# A nanobody against ribosomal protein bS20

Our target is the small ribosomal subunit protein bS20 from Spirochaetota: MAIHKSVLKRERQTDVARLRNRIIKSKVHTAKLRLEQAIISKDKEDSYARLSTFMSEVDKSVKRGIFQRNKGARLKSRATKKVKIAFNEMLVK

We start from this nanobody: QVQLVESGGGLVQAGGSLRLSCAASGFTGEIDIMAWYRQAPGKEREWVAAIIVSISLIKYADSVKGRFTISRDNAKNTVYLQMNSLKPEDTAVYYCYVDADGDYWGQGTQVTVSA

Folding the sequences together gives this model.
């Protein structure tokens, strides 16, 4: 079975995109785990630094179309609430 | 379909105890935070106690620390607030809050602490 060169090139470009998206999702997951570890360690400064990193990774995922904008906003809001609860900072609504 | 039903509020004398319950139903996603808030007349709603489910972290507002205990029954998807050594300042409507695939609030239950 002969496969046209353009089909093979398209398959390689699709594989690269899948890998990049998997890396970006993995970075979001890793950032979430690091944030949770910082919270468990009761390190406020590290927790806020990790929160900033997590929010950046979520924004990258939204920019790449991996997460919808509304999902990204919810993920960031939830992570922020967790940090504020962990350090007795008021959730005002 | 999602419902939060608070119960256990009422009138109690200062120094007394009450146990609030919040039964959560209709959730298909993972519950991430379970909390209690309260709002006294003429005041803003304030946070009281919370559980971050994923890491099993429990936290309290300074005003209730040592007197209130939040707990959870995983089998029933129910969160409780045990309120001991109640003071008139604890008088408020108490709201159950759940963070899952969105923000969910109960209707509130009145707690009144008489001097």
């Amino acid at each position: 079975m002969a496969i046209h060169k353009s089909v093979l090139k398209r398959e390689r470009q699709t594989d690269v995109a899948r890998l990049r998206n998997r890396i970006i999702k993995s970075k979001v997951h890793t950032a979430k785990l690091r944030l949770e570890q910082a919270i468990i360690s009761k390190d406020k400064e590290d927790s806020y630094a990790r929160l900033s990193t997590f929010m950046s990774e979520v924004d990258k995922s939204v920019k790449r179309g991996i997460f919808q904008r509304n999902k990204g906003a919810r993920l960031k809001s939830r992570a922020t609430k967790k940090v504020k609860i962990a350090f007795n900072e008021m959730l005002v609504k | 379909q999602v419902q939060l039903v608070e119960s256990g509020g009422g009138l109690v004398q200062a120094g007394g105890s009450l146990r609030l319950s919040c039964a959560a139903s209709g959730f298909t996603g993972e519950i991430d935070i379970m909390a209690w808030y309260r709002q006294a007349p003429g005041k803003e709603r304030e946070w009281v106690a919370a559980i971050i489910v994923s890491i099993s972290l429990i936290k309290y507002a300074d005003s209730v620390k040592g007197r209130f205990t939040i707990s959870r029954d995983n089998a029933k998807n129910t969160v409780y607030l045990q309120m001991n050594s109640l003071k008139p300042e604890d008088t408020a409507v108490y709201y159950c809050y759940v963070d899952a695939d969105g923000d969910y609030w109960g209707q509130g239950t009145q707690v009144t602490v008489s001097a």

Every structure and every effect on binding here comes from a model's predictions, with nothing measured at the bench. Residues are numbered sequentially along each chain, not by an antibody scheme.

The nanobody sits against the target's helices. Acidic side chains from CDR1 and CDR3 meet target R78, K81 and K82. CDR2 covers target I85 and A86 and reaches across to E36, I39 and I40, while the framework touches the target's tail. Each round alters the current lead, initially this starting design.

## The CDR2 tip and the basic patch

Q: Binder I55 rests against target E36, I39 and I40. Is the I55->E variant predicted to hold on more tightly?

A: Seemingly not; its grip loosens sharply. The model finds no convincing placement, probably because a carboxylate suits neither the greasy isoleucines nor the acidic E36.

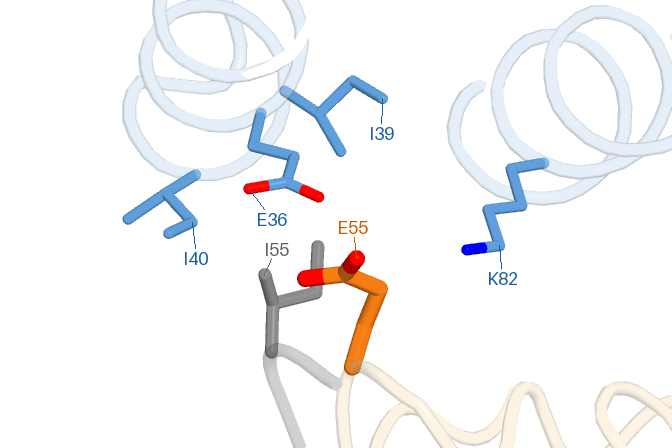
I55->E near target E36, I39, I40 and K82, with the old side chain gray, the new one orange and target residues blue. Only one of the repeated predictions is pictured each time, with dashes for its possible hydrogen bonds; some don't hold up in repeat predictions, and the text doesn't count them.

Q: Binder D32 forms salt bridges with target R78 and K82, and the backbone of A100 hydrogen-bonds to R78. Say we engineer D32->S + A100->S. Gain, loss or no real change?

A: No real change is predicted, so the lead stands. S32 merely leans on R78, and S100 grazes R74 and R78. A new contact between binder I33 and target K81 may offset the lost bonds.

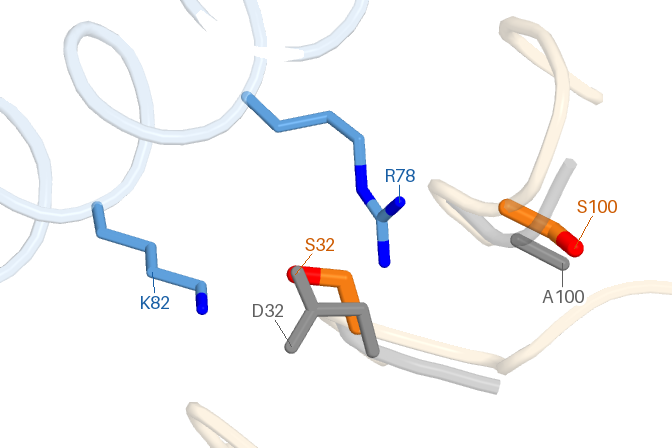
D32->S + A100->S beside target R78 and K82.

Q: Starting from those same contacts, how does D32->E + A100->T alter binding?

A: It boosts predicted binding and becomes the current lead. Binder E32 pairs with target K32 and K82, while T100 keeps the backbone bond to R78. Glutamate's extra reach may outweigh its closeness to target E36 and a lost salt bridge from binder D99 to K81, though the two changes are not tested separately here.

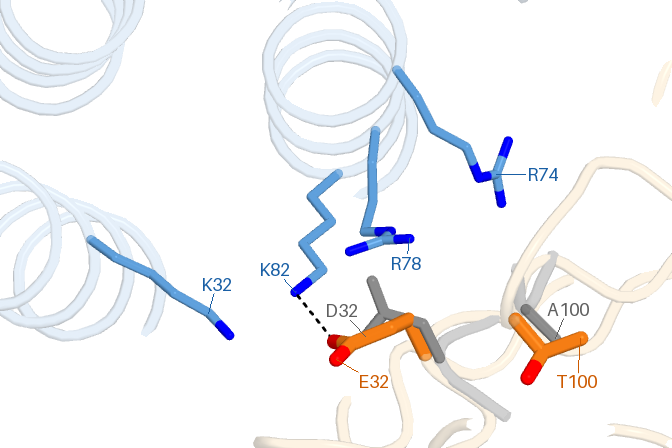
D32->E + A100->T among target K32, R74, R78 and K82.

## CDR3 and the flanks of CDR2

Q: Binder Y97 hydrogen-bonds to target K81. True or false: Y97->Q would favor binding.

A: True, by prediction, and we carry it forward. Q97 keeps the bond, and binder D99 switches its salt bridge from R78 to K81. Binder I33 gains contact with K81, and Y37 with target M90. The slimmer, flexible amide may let its neighbors settle around the lysine.

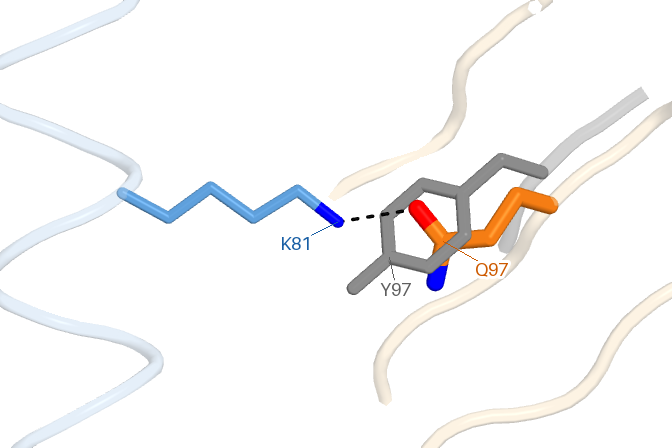
Y97->Q beside target K81.

Q: Binder L57 lies against target A86, and Q97 bonds to K81. Would L57->W + Q97->Y bind better or worse than the current lead?

A: Far worse, the model says, with no reliable pose. Tryptophan may be too bulky here, but the variant also undoes the previous gain.

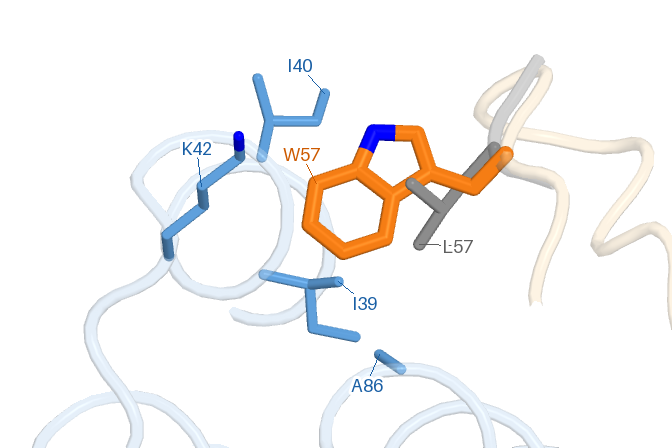
L57->W near target I39, I40, K42 and A86.

Q: Binder D99 makes a salt bridge with target K81. What is the expected outcome of D99->Q?

A: Probably much diminished binding. The model cannot place this variant with confidence, suggesting that a neutral amide is no substitute for the short acid among these positive charges.

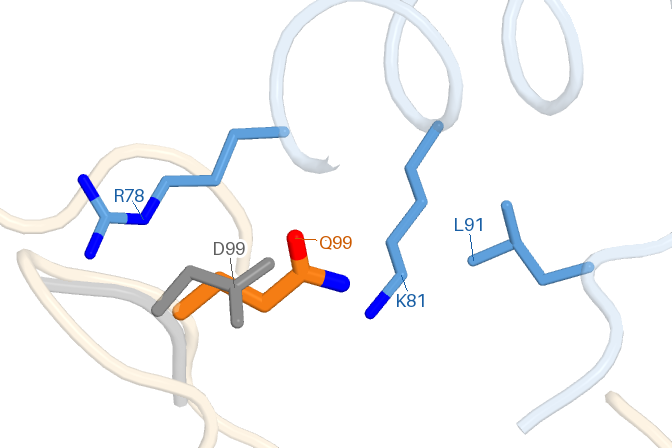
D99->Q near target R78, K81 and L91.

Q: The backbone of binder D101 hydrogen-bonds to target R74. Does D101->E hold on more tightly?

A: Seemingly not; its predicted grip stays similar, and the lead is unchanged. The bond survives, as we might expect when it does not involve the side chain.

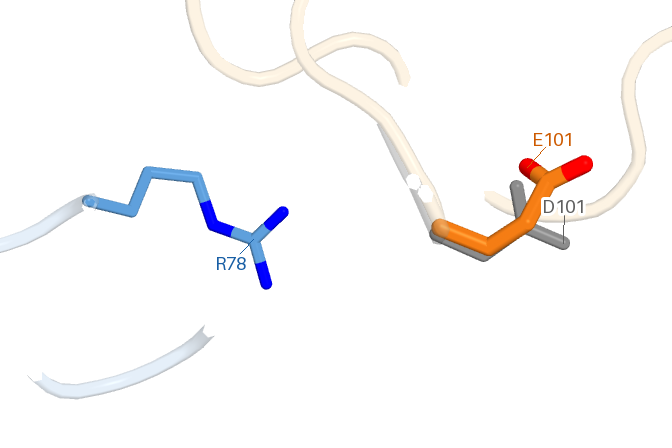
D101->E near target R78.

Q: Binder I55 contacts target E36, I39 and I40, while G102 skims R74 and R78. Say we introduce I55->L + G102->V. Gain, loss or no real change?

A: A large predicted loss. L55 touches the same residues and V102 brushes R74, but binder S54 trades its bond to E36 for one to K82, and Y37 leaves M90. Leucine's different shape may shift CDR2, or branched valine may strain CDR3.

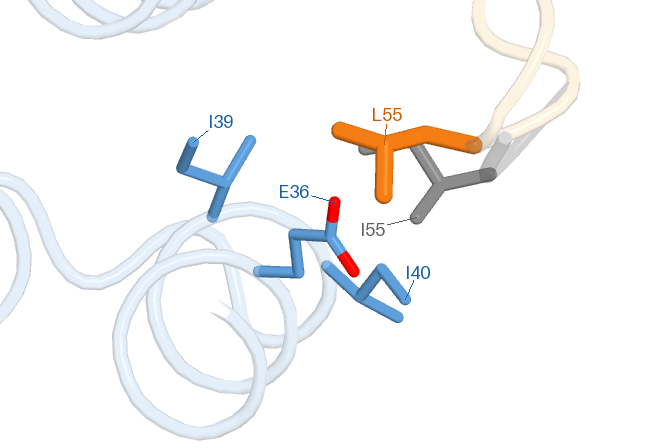
I55->L against target E36, I39 and I40.

## CDR1 and the middle of the interface

Q: Binder G29 has no steady partner, Q97 bonds to target K81, and the T100 backbone bonds to R78. How does G29->F + Q97->Y + T100->S affect binding?

A: It badly erodes predicted binding. F29 finds no partner, Y97 still bonds to K81, and S100 bonds to R74 and R78. Binder D103 gains a salt bridge to K81, but I33 loses K82, and Y37 and W47 lose M90. That lost packing may matter, though we cannot pin it on one change.

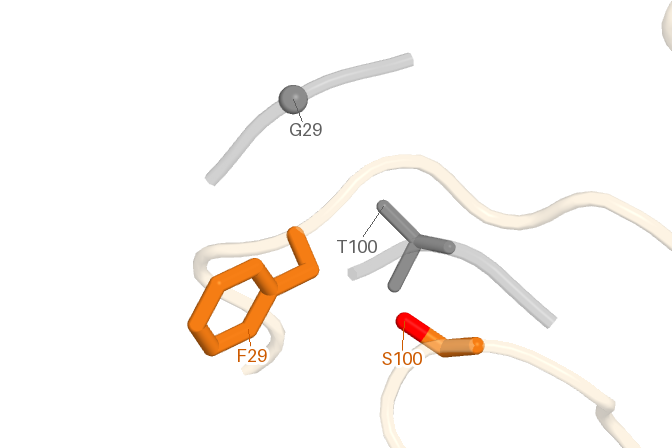
T100->S and G29->F, with no target residue near enough to draw.

Q: Binder E32 now makes salt bridges with target K32, R78 and K82. True or false: E32->A would favor binding.

A: False; it is predicted to disfavor binding strongly. Alanine keeps only a nonpolar contact with R78, so this lead seems to rely on glutamate's charge and reach. The shorter aspartate could be replaced in the earlier serine variant, perhaps because it contributed less.

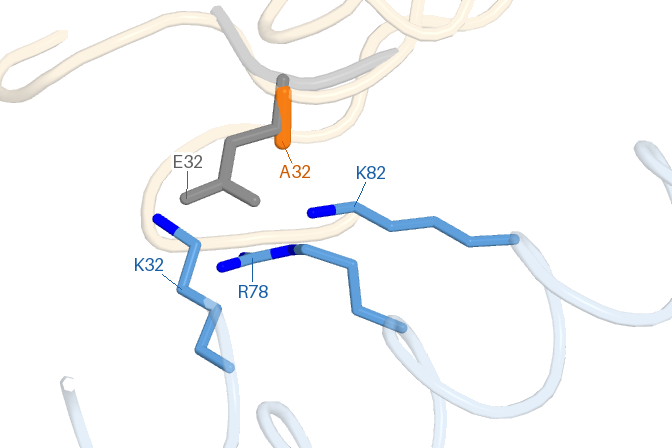
E32->A facing target K32, R78 and K82.

Q: Binder A50 sits against target I85. Would A50->Y bind better or worse than the current lead?

A: Worse, according to the model. Tyrosine touches K81, I85 and M90, but binder Y37 loses M90. The ring probably crowds a spot that already fits, so touching more residues need not help.

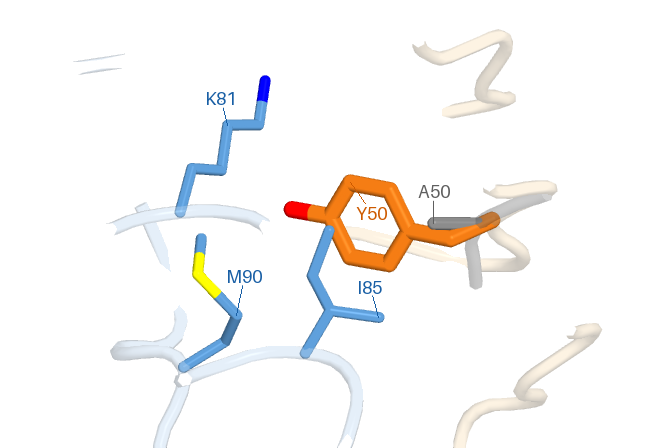
A50->Y against target K81, I85 and M90.

Q: Binder E32 pairs with target K32, R78 and K82, A50 touches I85, and the T100 backbone bonds to R78. What do we expect of E32->N + A50->Y + T100->Q?

A: Probably much diminished binding, with no dependable pose. Removing the charge at 32 and enlarging 50 each hurt alone, so this tells us little about Q100.

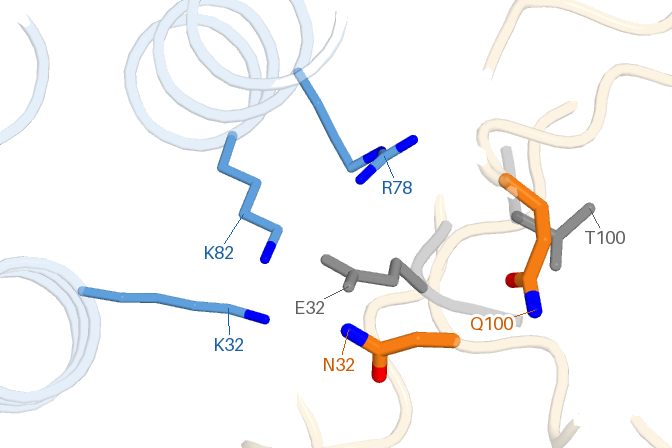
E32->N and T100->Q, laid onto the earlier design's pose near target K32, R78 and K82.

## The CDR3 turn and the packing around target I85

Q: The backbones of binder T100 and D101 bond to target R78 and R74 respectively, and G102 lightly touches both. Does T100->S + D101->E + G102->R hold on more tightly?

A: Seemingly yes, and on that prediction it becomes the current lead. Both backbone bonds remain, and R102 makes only glancing contact. Binder D99 now packs against R78, and D103 forms a salt bridge with it. The turn may present its acids better, though no single change can claim the credit.

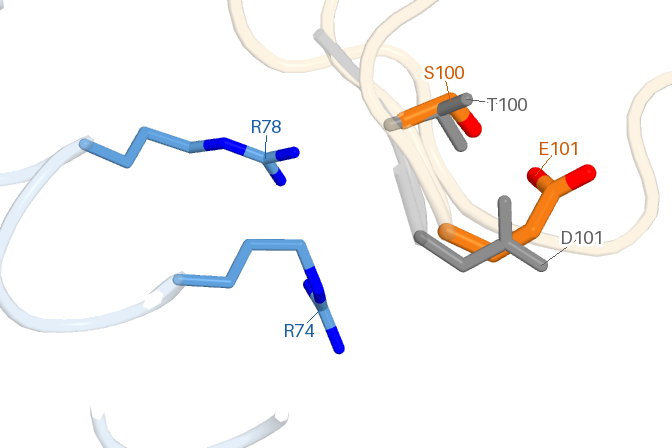
D101->E and T100->S beside target R74 and R78.

Q: Binder I33 contacts target K81 and K82. K59 lies on I85 and A86, bonding to the A86 backbone, and D99 touches R78 and pairs with K81. Say we make I33->E + K59->I + D99->Y. Gain, loss or no real change?

A: A large predicted loss, without a credible pose. Giving up D99's charge may be enough, but the variant also sacrifices a nonpolar contact and K59's hydrogen-bond donor.

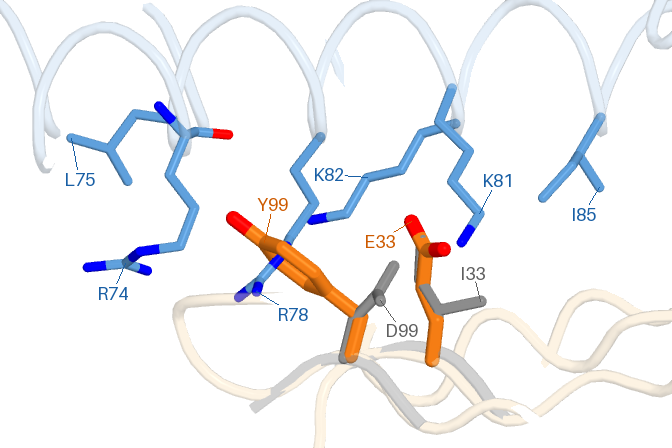
I33->E and D99->Y, laid onto the earlier design's pose near target R78, K81, K82 and I85.

Q: Binder I52 packs against target K82 and I85, S54 bonds to E36, and L57 touches A86. How does I52->L + S54->G + L57->V affect binding?

A: It erodes predicted binding. L52 keeps its partners, but G54 and V57 have no lasting contact, so the missing hydroxyl and shortened side chain are the likelier causes.

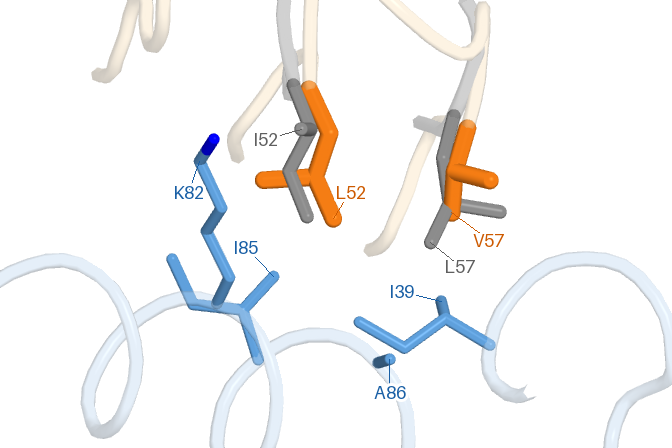
I52->L and L57->V near target I39, K82, I85 and A86.

Q: Binder I52 covers target K82 and I85, and the S100 backbone bonds to R78. True or false: I52->T + S100->N would favor binding.

A: False; predicted binding falls steeply, and no clear pose emerges. A smaller, polar threonine probably covers I85 poorly, although asparagine could also disturb CDR3.

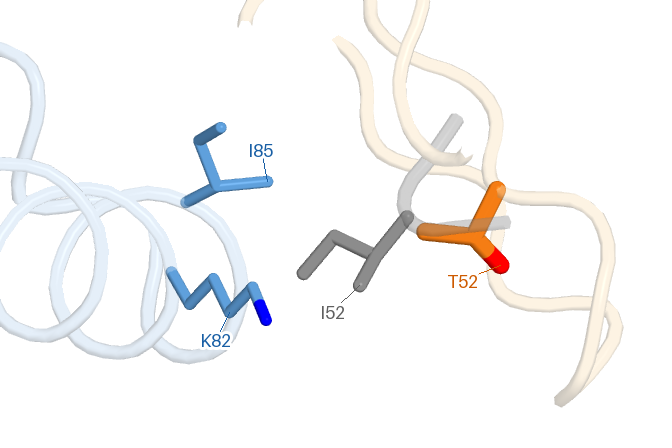
I52->T, laid onto the earlier design's pose beside target K82 and I85.

Q: Binder L57 touches target A86, and the E101 backbone bonds to R74. Would L57->T + E101->D bind better or worse than the current lead?

A: Far worse, by prediction. D101 keeps its bond, while T57 loses A86. Swapping the acids at 101 made little difference earlier, so suspicion falls on losing the leucine.

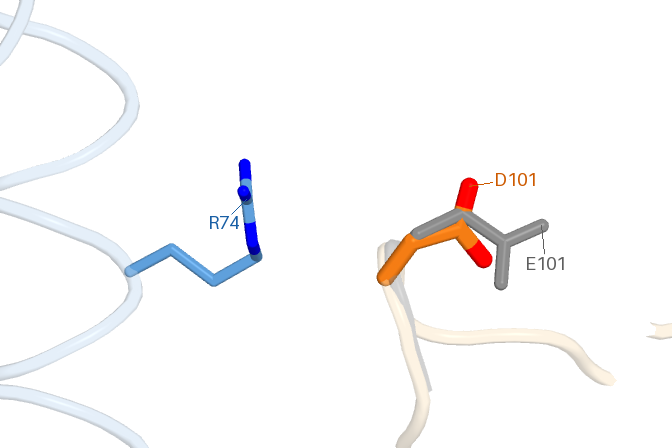
E101->D beside target R74.

## What this target wants

The best design overall carries D32->E + Y97->Q + A100->S + D101->E + G102->R: QVQLVESGGGLVQAGGSLRLSCAASGFTGEIEIMAWYRQAPGKEREWVAAIIVSISLIKYADSVKGRFTISRDNAKNTVYLQMNSLKPEDTAVYYCQVDSERDYWGQGTQVTVSA

It is predicted to bind far better than the start, with moderate confidence in the modelled interface.

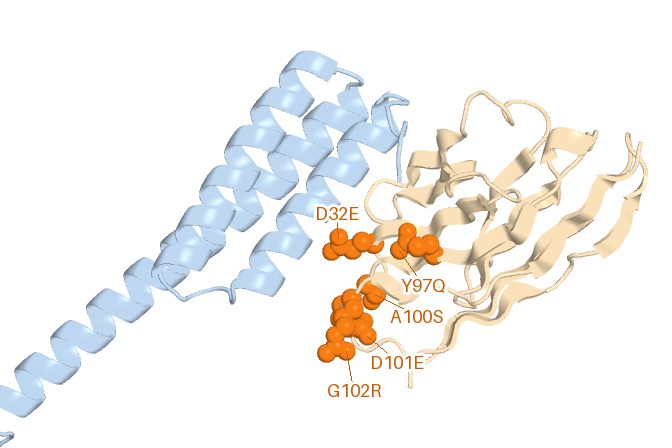
The final complex, with the target pale blue, the binder pale orange and side chains that differ from the start as orange spheres.

The predictions favor acids facing the target's basic patch: glutamate at binder 32 for K32, R78 and K82, and aspartate at 99 for K81. Glutamine at 97 suits K81 better than tyrosine does. Binder 100 and 101 hold R78 and R74 through their backbones, leaving some freedom of side chain.

Across CDR2, the predictions favor a snug nonpolar fit, with small A50 and I52 on target I85, I55 on I39 and I40, and L57 on A86. Binder S54 and K59 add hydrogen bonds to E36 and the A86 backbone. The evidence for 52, 54, 57 and 59 comes only from combined changes.

The model's results argue against neutralizing binder E32 or D99, putting an acid at 55 or a bulky ring at 50, and, more tentatively, shortening 57 or disturbing the framework's contact with target M90.